# Mutations in an antibody Fv against ribosomal protein L14

The target was 60S ribosomal protein L14 from flowering plants (Mesangiospermae), a component of the large ribosomal subunit.

Its sequence, possibly a single domain: MRYVEIGRLALVNYGKEYGRLLVIVDVIDQNKALVDAPDMVRSQMNLKRLSLTDIKIDIKRVPKKRALIEAMETAEGWNYQAGACKTQKGE

The starting Fv: VH: EVKLEESGAELVRPGASVTLSCAASGYTSTIRVSHWVKQPPVGGLEWIGTLQSVLGRTAYNQNFKGRATLTADKSSSTAYMELRSLTSEDSAVYYCTRPSIYVDDDGNTELLAYWGQGTSVTVSS VL: DIQMTQSPSSLSASLGGKVTITCQSSQDISYRLGWYQHKPGKGPRLLIHYADNLAPDIPSRFSGSGSGRDYSFSISNLEPEDTATYYCLQHYNGRWTFGAGTKLELK

Modelled complex:
Amino acid sequence: MRYVEIGRLALVNYGKEYGRLLVIVDVIDQNKALVDAPDMVRSQMNLKRLSLTDIKIDIKRVPKKRALIEAMETAEGWNYQAGACKTQKGE
Amino acid sequence: EVKLEESGAELVRPGASVTLSCAASGYTSTIRVSHWVKQPPVGGLEWIGTLQSVLGRTAYNQNFKGRATLTADKSSSTAYMELRSLTSEDSAVYYCTRPSIYVDDDGNTELLAYWGQGTSVTVSS
Amino acid sequence: DIQMTQSPSSLSASLGGKVTITCQSSQDISYRLGWYQHKPGKGPRLLIHYADNLAPDIPSRFSGSGSGRDYSFSISNLEPEDTATYYCLQHYNGRWTFGAGTKLELK
């Protein structure tokens, strides 16, 4: 069963970011979550814009960016935009 | 007790195909990624490919592109590798590996790499 | 694809000593590098991930360092059980390349 929860991977299903894969890093209220991905700035998003996946990573609330990068890459299993993710270790 | 159980040893003829399986039990991670690695009798480890079964993504080493196919059952508890057009150079031990990852309260990342015991494939006439 | 050059191909060392193994990638892989131990009859064992993070239950006498294209792995206070083949693994862009391996033998 797919729940809105910390560590749930989701796809954006509406708007400019359609098709982007991201992770829920916090649940703000019934309508909003804090979301992040290696190649984006952590931000709030309306849950209506998200389609939940079966993928859940085991992270604590609001992880550091560096830990999130490794966790997301591990969960994706491959290729995301390497140039867009030229983050320094410990970012 | 996480366990990746690989299928049993295979003896096959040149030109045939083989399908190897890797069944996960006790695996609580929902990442749904598996990787396959070849250990030839002489030489080092060689990556074959990766499957992310939820996202439907695959990547293959070019040495195996066109001959290898990675799949998984609906639950992603069992991963499969089909290797086609076998030659004696394909005689090797084949491993599957699956990760889990945990980020603790201090922001420390704990990566666990689970490996199967390996499946021996012997290609002979 | 990214090439990995691992050195040396073999090592012989004394108990209690220290060894260092290096891997150089053909391009910047930004810490996407792990170190594995492989013993006959067993699957590989992850020691270090993300260049310098010790995997769970791995003794601190194992260590990794590096950035960009140049990465190092060290074992201090060598024990008999450290006899094995060691591999670096780059996973930049989700595509894997193993180094050629380093066979470590203890005297």
């Amino acid at each position: 069963m797919r729940y809105v929860e910390i560590g749930r991977l989701a796809l954006v299903n509406y708007g400019k970011e359609y098709g982007r894969l991201l992770v829920i890093v916090d649940v703000i209220d019934q309508n909003k979550a804090l979301v992040d991905a290696p190649d984006m700035v952590r931000s709030q998003m309306n849950l209506k814009r998200l389609s939940l996946t079966d993928i859940k990573i085991d992270i604590k609330r609001v992880p550091k960016k560096r830990a999130l990068i490794e966790a997301m890459e591990t969960a994706e299993g491959w290729n995301y935009q390497a140039g867009a993710c030229k983050t320094q270790k410990g970012e | 007790e996480v366990k990746l159980e690989e299928s049993g040893a295979e003896l096959v003829r040149p030109g045939a195909s083989v399908t190897l399986s890797c069944a996960a039990s006790g695996y609580t991670s929902t990442i749904r990624v598996s990787h396959w690695v070849k250990q030839p009798p002489v030489g080092g480890l060689e990556w074959i490919g990766t499957l992310q079964s939820v996202l439907g993504r695959t990547a293959y080493n070019q040495n195996f592109k066109g001959r290898a196919t990675l799949t998984a059952d609906k639950s992603s508890s069992t991963a499969y590798m089909e290797l086609r057009s076998l030659t004696s150079e394909d005689s090797a031990v084949y491993y599957c590996t699956r990760p889990s990852i945990y980020v603790d309260d201090d922001g420390n990342t704990e990566l666990l790499a689970y490996w199967g015991q390996g499946t021996s494939v012997t290609v002979s006439s | 694809d990214i090439q990995m050059t691992q050195s040396p191909s073999s090592l012989s060392a004394s108990l209690g000593g220290k060894v260092t193994i290096t891997c150089q990638s053909s391009q910047d892989i930004s810490y996407r590098l792990g170190w594995y131990q492989h013993k006959p009859g067993k699957g590989p064992r992850l020691l270090i991930h993300y260049a310098d993070n010790l995997a769970p239950d791995i003794p601190s006498r194992f260590s990794g360092s590096g950035s960009g294209r140049d990465y190092s792995f060290s074992i201090s206070n060598l024990e008999p059980e450290d006899t094995a083949t060691y591999y670096c693994l780059q996973h930049y862009n989700g595509r894997w390349t193993f180094g050629a391996g380093t066979k470590l033998e203890l005297k």

The site comprised a helical stretch from Arg66 to Glu76, the loops on either side and a small strand patch including Leu21. Binder residues carry H: or L: for the heavy or light chain, and target residues have no prefix. Numbering is sequential along each chain. All structures and binding outcomes here were computed, and none was measured.

1. L:His91Arg changed a CDR-L3 residue that had no consistent contact with the target. The variant was predicted to bind about as tightly as the starting design, which remained the running best. The arginine only grazed Thr74, so its extra length and charge apparently found no useful partner.

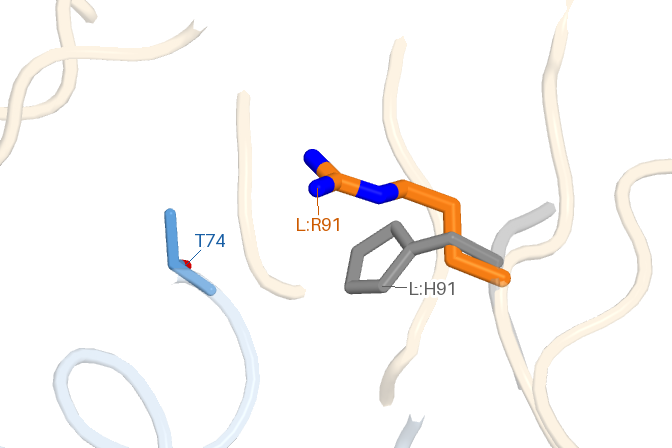
L:His91Arg near Thr74, with the old side chain in gray, the new one in orange and the target in blue. The close-ups each come from a single predicted structure, whose polar contacts are dashed; the discussion ignores those that don't recur across predictions.

2. H:Leu111Trp enlarged a CDR-H3 residue that lightly touched Glu70 and Thr74. Its predicted binding fell far short of the running best. The tryptophan made only a glancing contact with Thr74. The indole may have been too bulky beside the helix, although the contacts alone did not explain so large a loss.

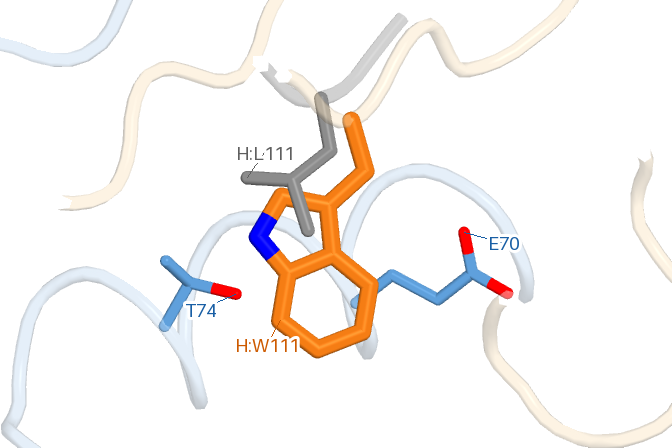
H:Leu111Trp beside Glu70 and Thr74.

3. L:Arg32Asn replaced the CDR-L1 arginine that formed a salt bridge with Glu73. Binding dropped sharply, according to the model, and the Fv could not be placed with confidence. Asparagine is short and neutral, and probably lacked both the reach and the charge to pair with that glutamate.

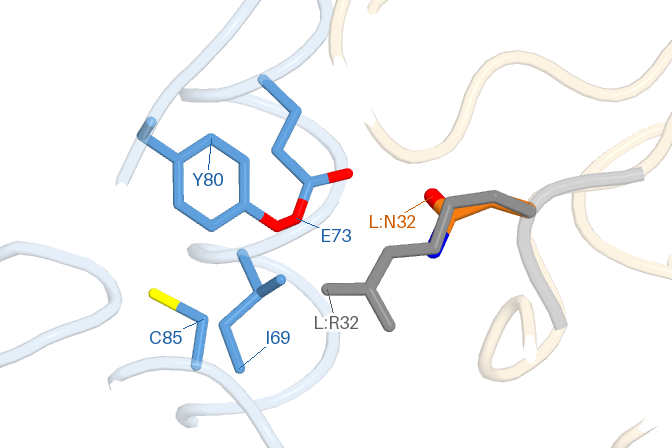
L:Arg32Asn laid onto the earlier design's pose, with Ile69, Glu73 and Tyr80.

4. H:Thr58Ile altered a CDR-H2 residue that brushed Trp78. The variant was predicted to bind much like the running best and was not kept. The isoleucine made no steady contact, and elsewhere the salt bridge between L:Asp52 and Lys89 disappeared. Neither contact seemed to have contributed much.

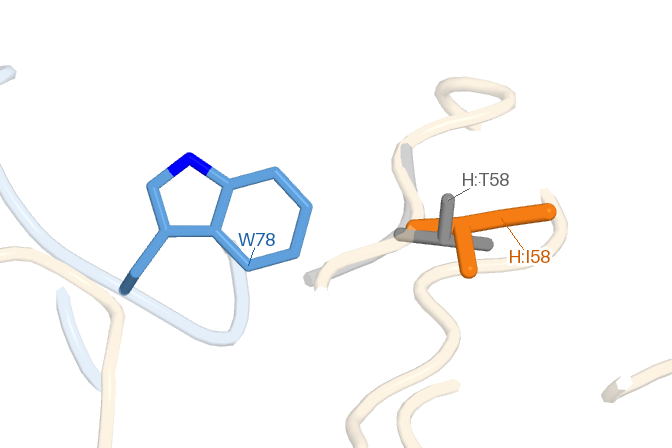
H:Thr58Ile near Trp78.

5. H:Tyr102Lys replaced a CDR-H3 tyrosine that lay against Asp58 and Lys60. In predicted binding this variant outperformed the running best, and the mutation was carried forward. The lysine still packed against Asp58 but no longer against Lys60, and H:Val103 lost its backbone hydrogen bond to Lys60. A positive charge beside the aspartate plausibly outweighed those losses, though no salt bridge was seen.

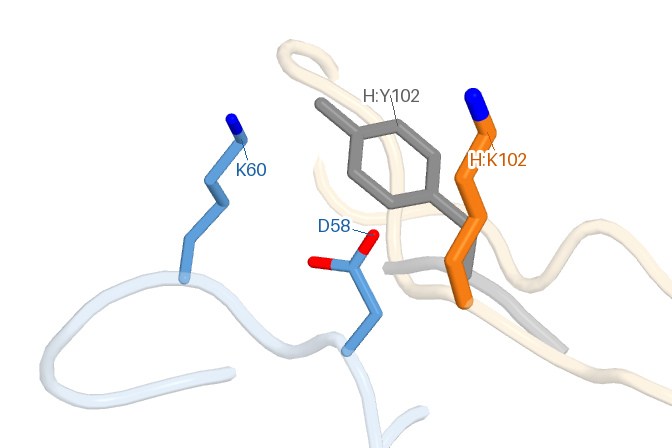
H:Tyr102Lys with Asp58 and Lys60.

6. H:Thr50Gln lengthened a CDR-H2 side chain that just reached Gly77. Modelled binding fell steeply, and no reliable arrangement of the complex emerged. Glycine lets a partner come very close to the backbone, so there may have been room for threonine but not for glutamine.

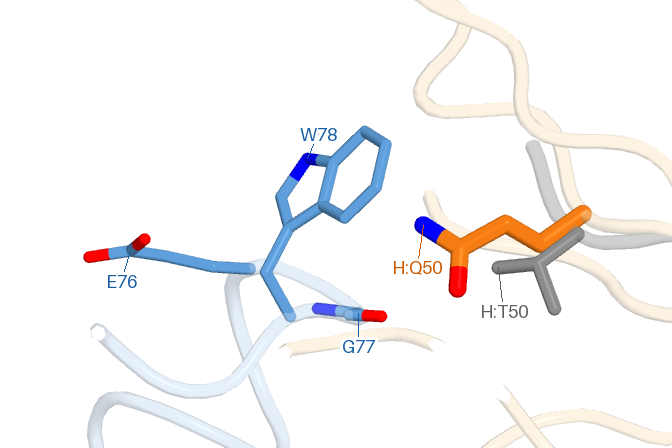
H:Thr50Gln superposed on the earlier design's pose, with Glu76, Gly77 and Trp78.

7. H:Thr109Ile changed a CDR-H3 threonine that packed against Ala67 and Glu70 and hydrogen-bonded to the latter. The variant was predicted to bind more loosely than the running best. Isoleucine kept the Ala67 contact but lost Glu70. Elsewhere, H:Ile31 left Ile55, H:Val33 left Ala75, and the salt bridge from H:Arg57 to Glu76 broke. A small side chain with a hydroxyl probably suited the carboxylate better than a larger hydrocarbon did.

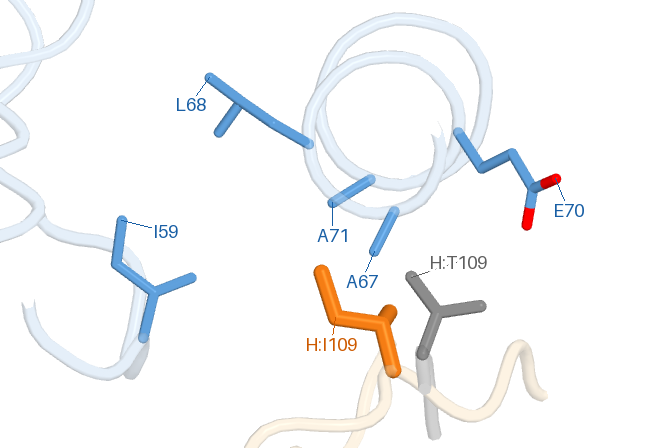
H:Thr109Ile among Ile59, Ala67, Glu70 and Ala71.

8. L:Tyr92His exchanged the ring of a CDR-L3 residue that skimmed Asn79 and Gln81. The variant's computed binding underperformed the running best by a wide margin, and its placement on the target was uncertain. The tyrosine's faint contacts offered no clear explanation.

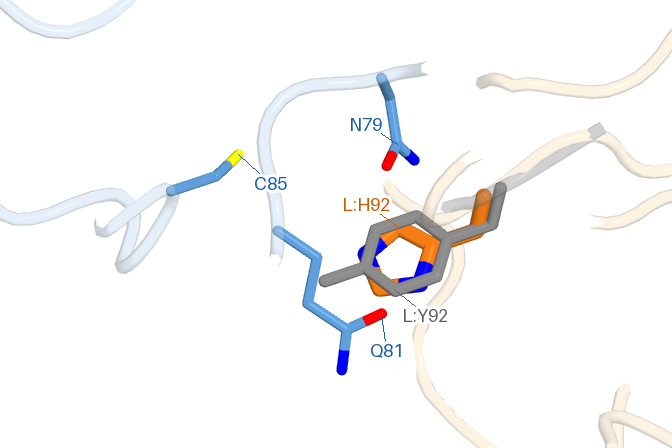
L:Tyr92His laid onto the earlier design's pose, near Asn79, Gln81 and Cys85.

9. H:Thr109Arg put a long, charged side chain in place of the threonine that contacted Ala67 and hydrogen-bonded to Glu70. Binding dropped greatly in the model, which did not settle on a bound geometry. Arginine could in principle have paired with Glu70, but this result and the isoleucine one suggested a close fit that favored a small polar residue.

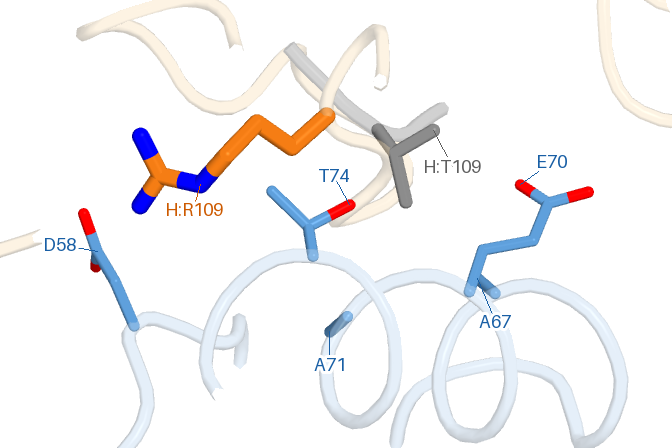
H:Thr109Arg with Asp58, Ala67, Glu70 and Thr74.

10. L:Tyr92Gln removed the aromatic ring that lightly touched Asn79 and Gln81. The variant was expected to bind about as well as the running best and was not adopted. Glutamine made no lasting contact. L:Gly94 gained a backbone hydrogen bond with Trp78, while H:Ile31 lost its packing against Ile55 and H:Arg57 its packing against Trp78. The tyrosine therefore seemed dispensable, and why histidine had fared so differently remained unclear.

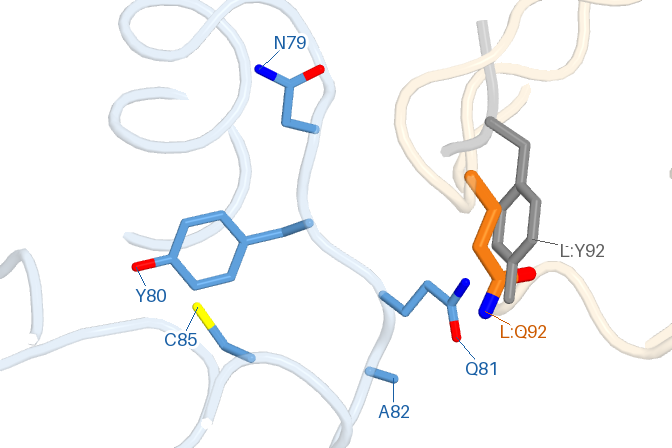
L:Tyr92Gln beside Asn79, Tyr80, Gln81 and Ala82.

11. L:Arg32Gln substituted a neutral amide for the arginine paired with Glu73. Its predicted binding lay far below that of the running best. Glutamine barely reached Glu73, and H:Val33 lost its contact with Ala75. Being longer than asparagine did not rescue it, which pointed to the salt bridge as the important feature.

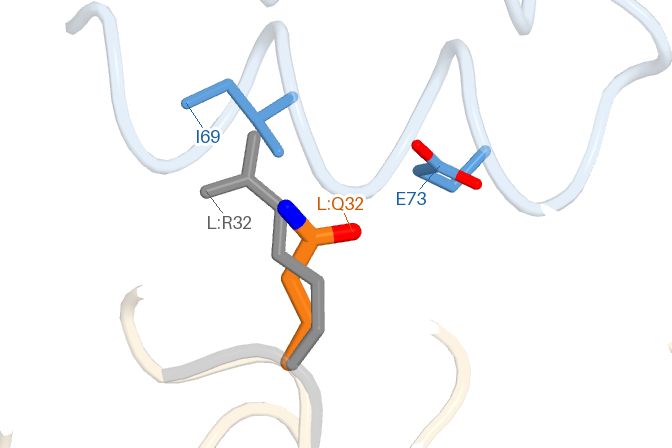
L:Arg32Gln with Ile69 and Glu73, the old binder laid onto the new pose.

12. L:Arg32Glu reversed the charge of the same partner of Glu73. Computed binding fell heavily, leaving no trustworthy model of the complex. Two facing carboxylates would be expected to repel, and all three replacements were consistent with a need for positive charge here.

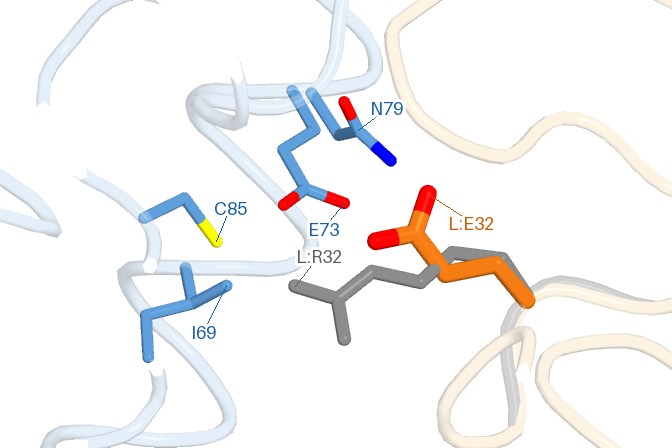
L:Arg32Glu superposed on the earlier design's pose, with Ile69, Glu73 and Asn79.

13. H:Arg32Tyr changed the heavy chain's own residue 32, a CDR-H1 arginine with no steady target contact. The variant was predicted to bind far more loosely than the running best, and its orientation was poorly defined. Interface contacts did not account for this. The arginine may have supported the shape of its loop, in which neighboring residues did touch the target.

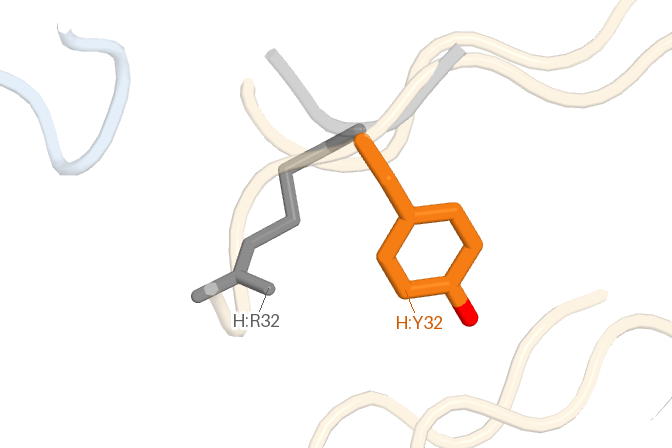
H:Arg32Tyr laid onto the earlier design's pose, with no target residue close enough to draw.

14. H:Val33Gly removed a CDR-H1 side chain that rested on Ala75 and Gly77. This variant underperformed the running best in predicted binding. Glycine made no stable contact, and the Fv shifted. H:Val54 picked up Thr53 and Glu76, but H:Ile31 left Ile55, and the hydrogen bonds from H:Thr30 and H:Gln52 to the backbones of Lys56 and Ala75, respectively, were lost. The valine probably helped seat the heavy chain at the end of the helix.

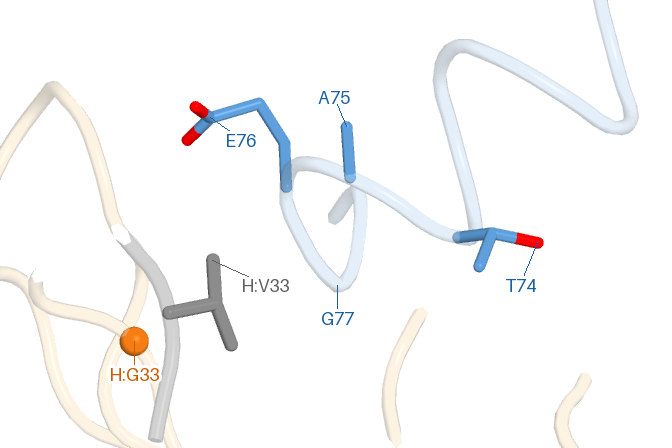
H:Val33Gly with Thr74, Ala75, Glu76 and Gly77.

15. H:Ala59Val added two methyl groups to a CDR-H2 residue in marginal contact with Trp78. Binding declined sharply, according to the model, and no dependable pose was found. The branched side chain may have crowded Trp78 or disturbed its own loop.

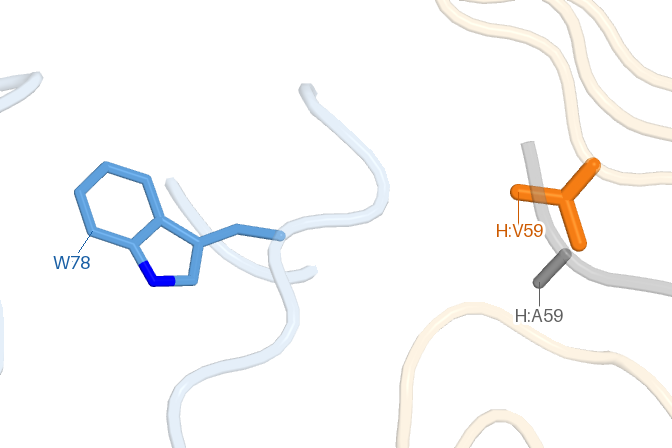
H:Ala59Val next to Trp78.

16. H:Thr30Ser trimmed a methyl group from the CDR-H1 residue that hydrogen-bonded to the backbone of Lys56. The variant was predicted to bind more tightly and became the running best. Serine kept the hydrogen bond while the pose shifted. H:Ile31 moved from Ile55 to Ile57, L:His91 packed against Trp78, and L:Gly94 formed a backbone hydrogen bond with Trp78. H:Val33 lost Ala75, and H:Arg57 lost its salt bridge to Glu76. The smaller residue may have let the Fv settle more favorably without giving up its hold on Lys56.

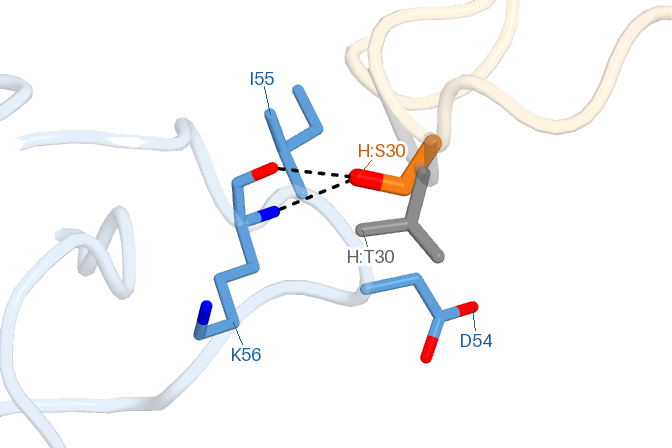
H:Thr30Ser with Asp54, Ile55 and Lys56.

17. H:Gly107Asp placed a carboxylate at a CDR-H3 position that grazed Lys64 and Ala67. Its predicted binding paralleled the running best, so the glycine stayed. The aspartate packed against Lys60 and Lys64, forming a salt bridge with the first and a hydrogen bond to the backbone of the second. H:Val103 and H:Asp105 gained backbone hydrogen bonds to Lys60, and L:His49 bonded to Glu70, while L:Tyr50 lost its hydrogen bond to Glu73. The cost of stripping water from charged groups perhaps cancelled the gains.

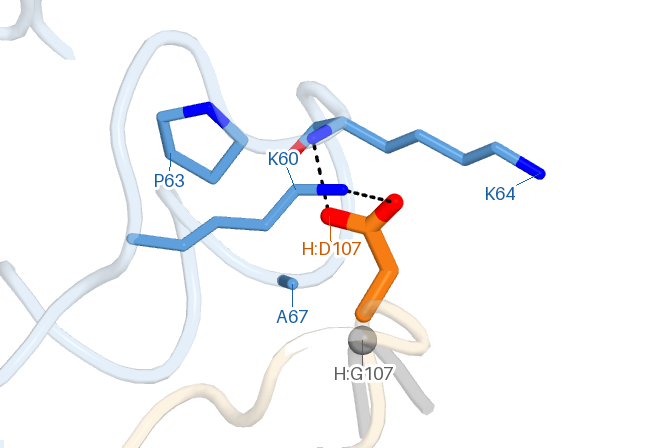
H:Gly107Asp among Lys60, Pro63, Lys64 and Ala67.

18. H:Val33Arg introduced a long, basic side chain where valine now packed against Gly77 alone. Modelled binding dropped far below the running best, with no convincing placement of the Fv. Arginine was probably too large to sit so near the target backbone. Together with the glycine variant, this suggested that the position needed a side chain, but a compact one.

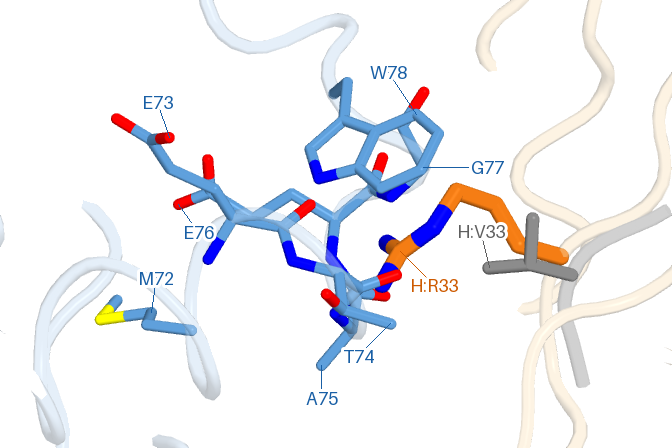
H:Val33Arg laid onto the earlier design's pose, with the target from Met72 to Trp78.

The best design overall was variant 16, carrying H:Thr30Ser/H:Tyr102Lys. It was predicted to bind far better than the starting Fv, and its interface was modelled with confidence.

Its sequence: VH: EVKLEESGAELVRPGASVTLSCAASGYTSSIRVSHWVKQPPVGGLEWIGTLQSVLGRTAYNQNFKGRATLTADKSSSTAYMELRSLTSEDSAVYYCTRPSIKVDDDGNTELLAYWGQGTSVTVSS VL: DIQMTQSPSSLSASLGGKVTITCQSSQDISYRLGWYQHKPGKGPRLLIHYADNLAPDIPSRFSGSGSGRDYSFSISNLEPEDTATYYCLQHYNGRWTFGAGTKLELK

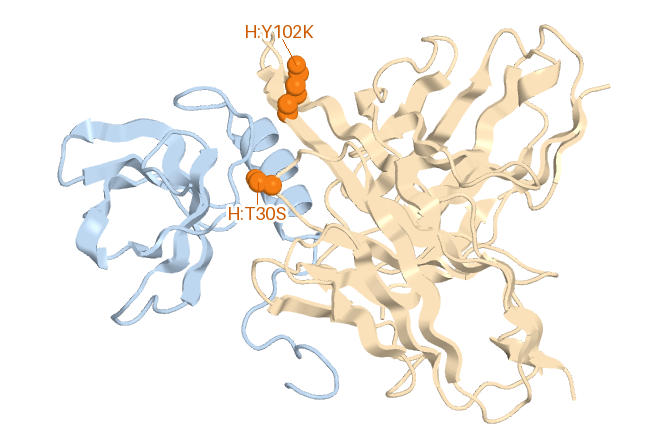
The final complex, with the target in pale blue, the binder in pale orange and the side chains of H:Thr30Ser/H:Tyr102Lys as orange spheres.

Along the target helix, the predictions favored a long, positive side chain at L:Arg32 to pair with Glu73, and a small hydroxyl-bearing one at H:Thr109 to bond with Glu70. Against the preceding loop, they favored serine at H:Ser30, bonded to the backbone of Lys56, and a basic residue at H:Lys102 beside Asp58. Near Gly77 they preferred the compact side chains of H:Val33 and H:Thr50.

The rest of the final interface was mostly untested by mutation in that pose. H:Ile31, H:Val54, H:Leu55, H:Ile101 and H:Val103 covered a nonpolar surface that included Leu21, Ile55, Ile57, Ile59 and the helix alanines. H:Leu111, L:Tyr50, L:His91, L:Gly94 and L:Trp96 gathered around Trp78, while H:Asp105 and L:Asp52 formed salt bridges with Lys60 and Arg66, respectively.

The predictions argued against neutralizing or reversing the charge facing Glu73, removing the side chain of H:Val33, or adding bulk at H:Val33, H:Thr50, H:Ala59, H:Thr109 or H:Leu111. They also disfavored H:Arg32Tyr and L:Tyr92His, so sparse contact did not make a position safe to change, just as extra polar contacts did not ensure a gain. What they favored was small side chains where the target came close, with positive charge beside Asp58 and Glu73.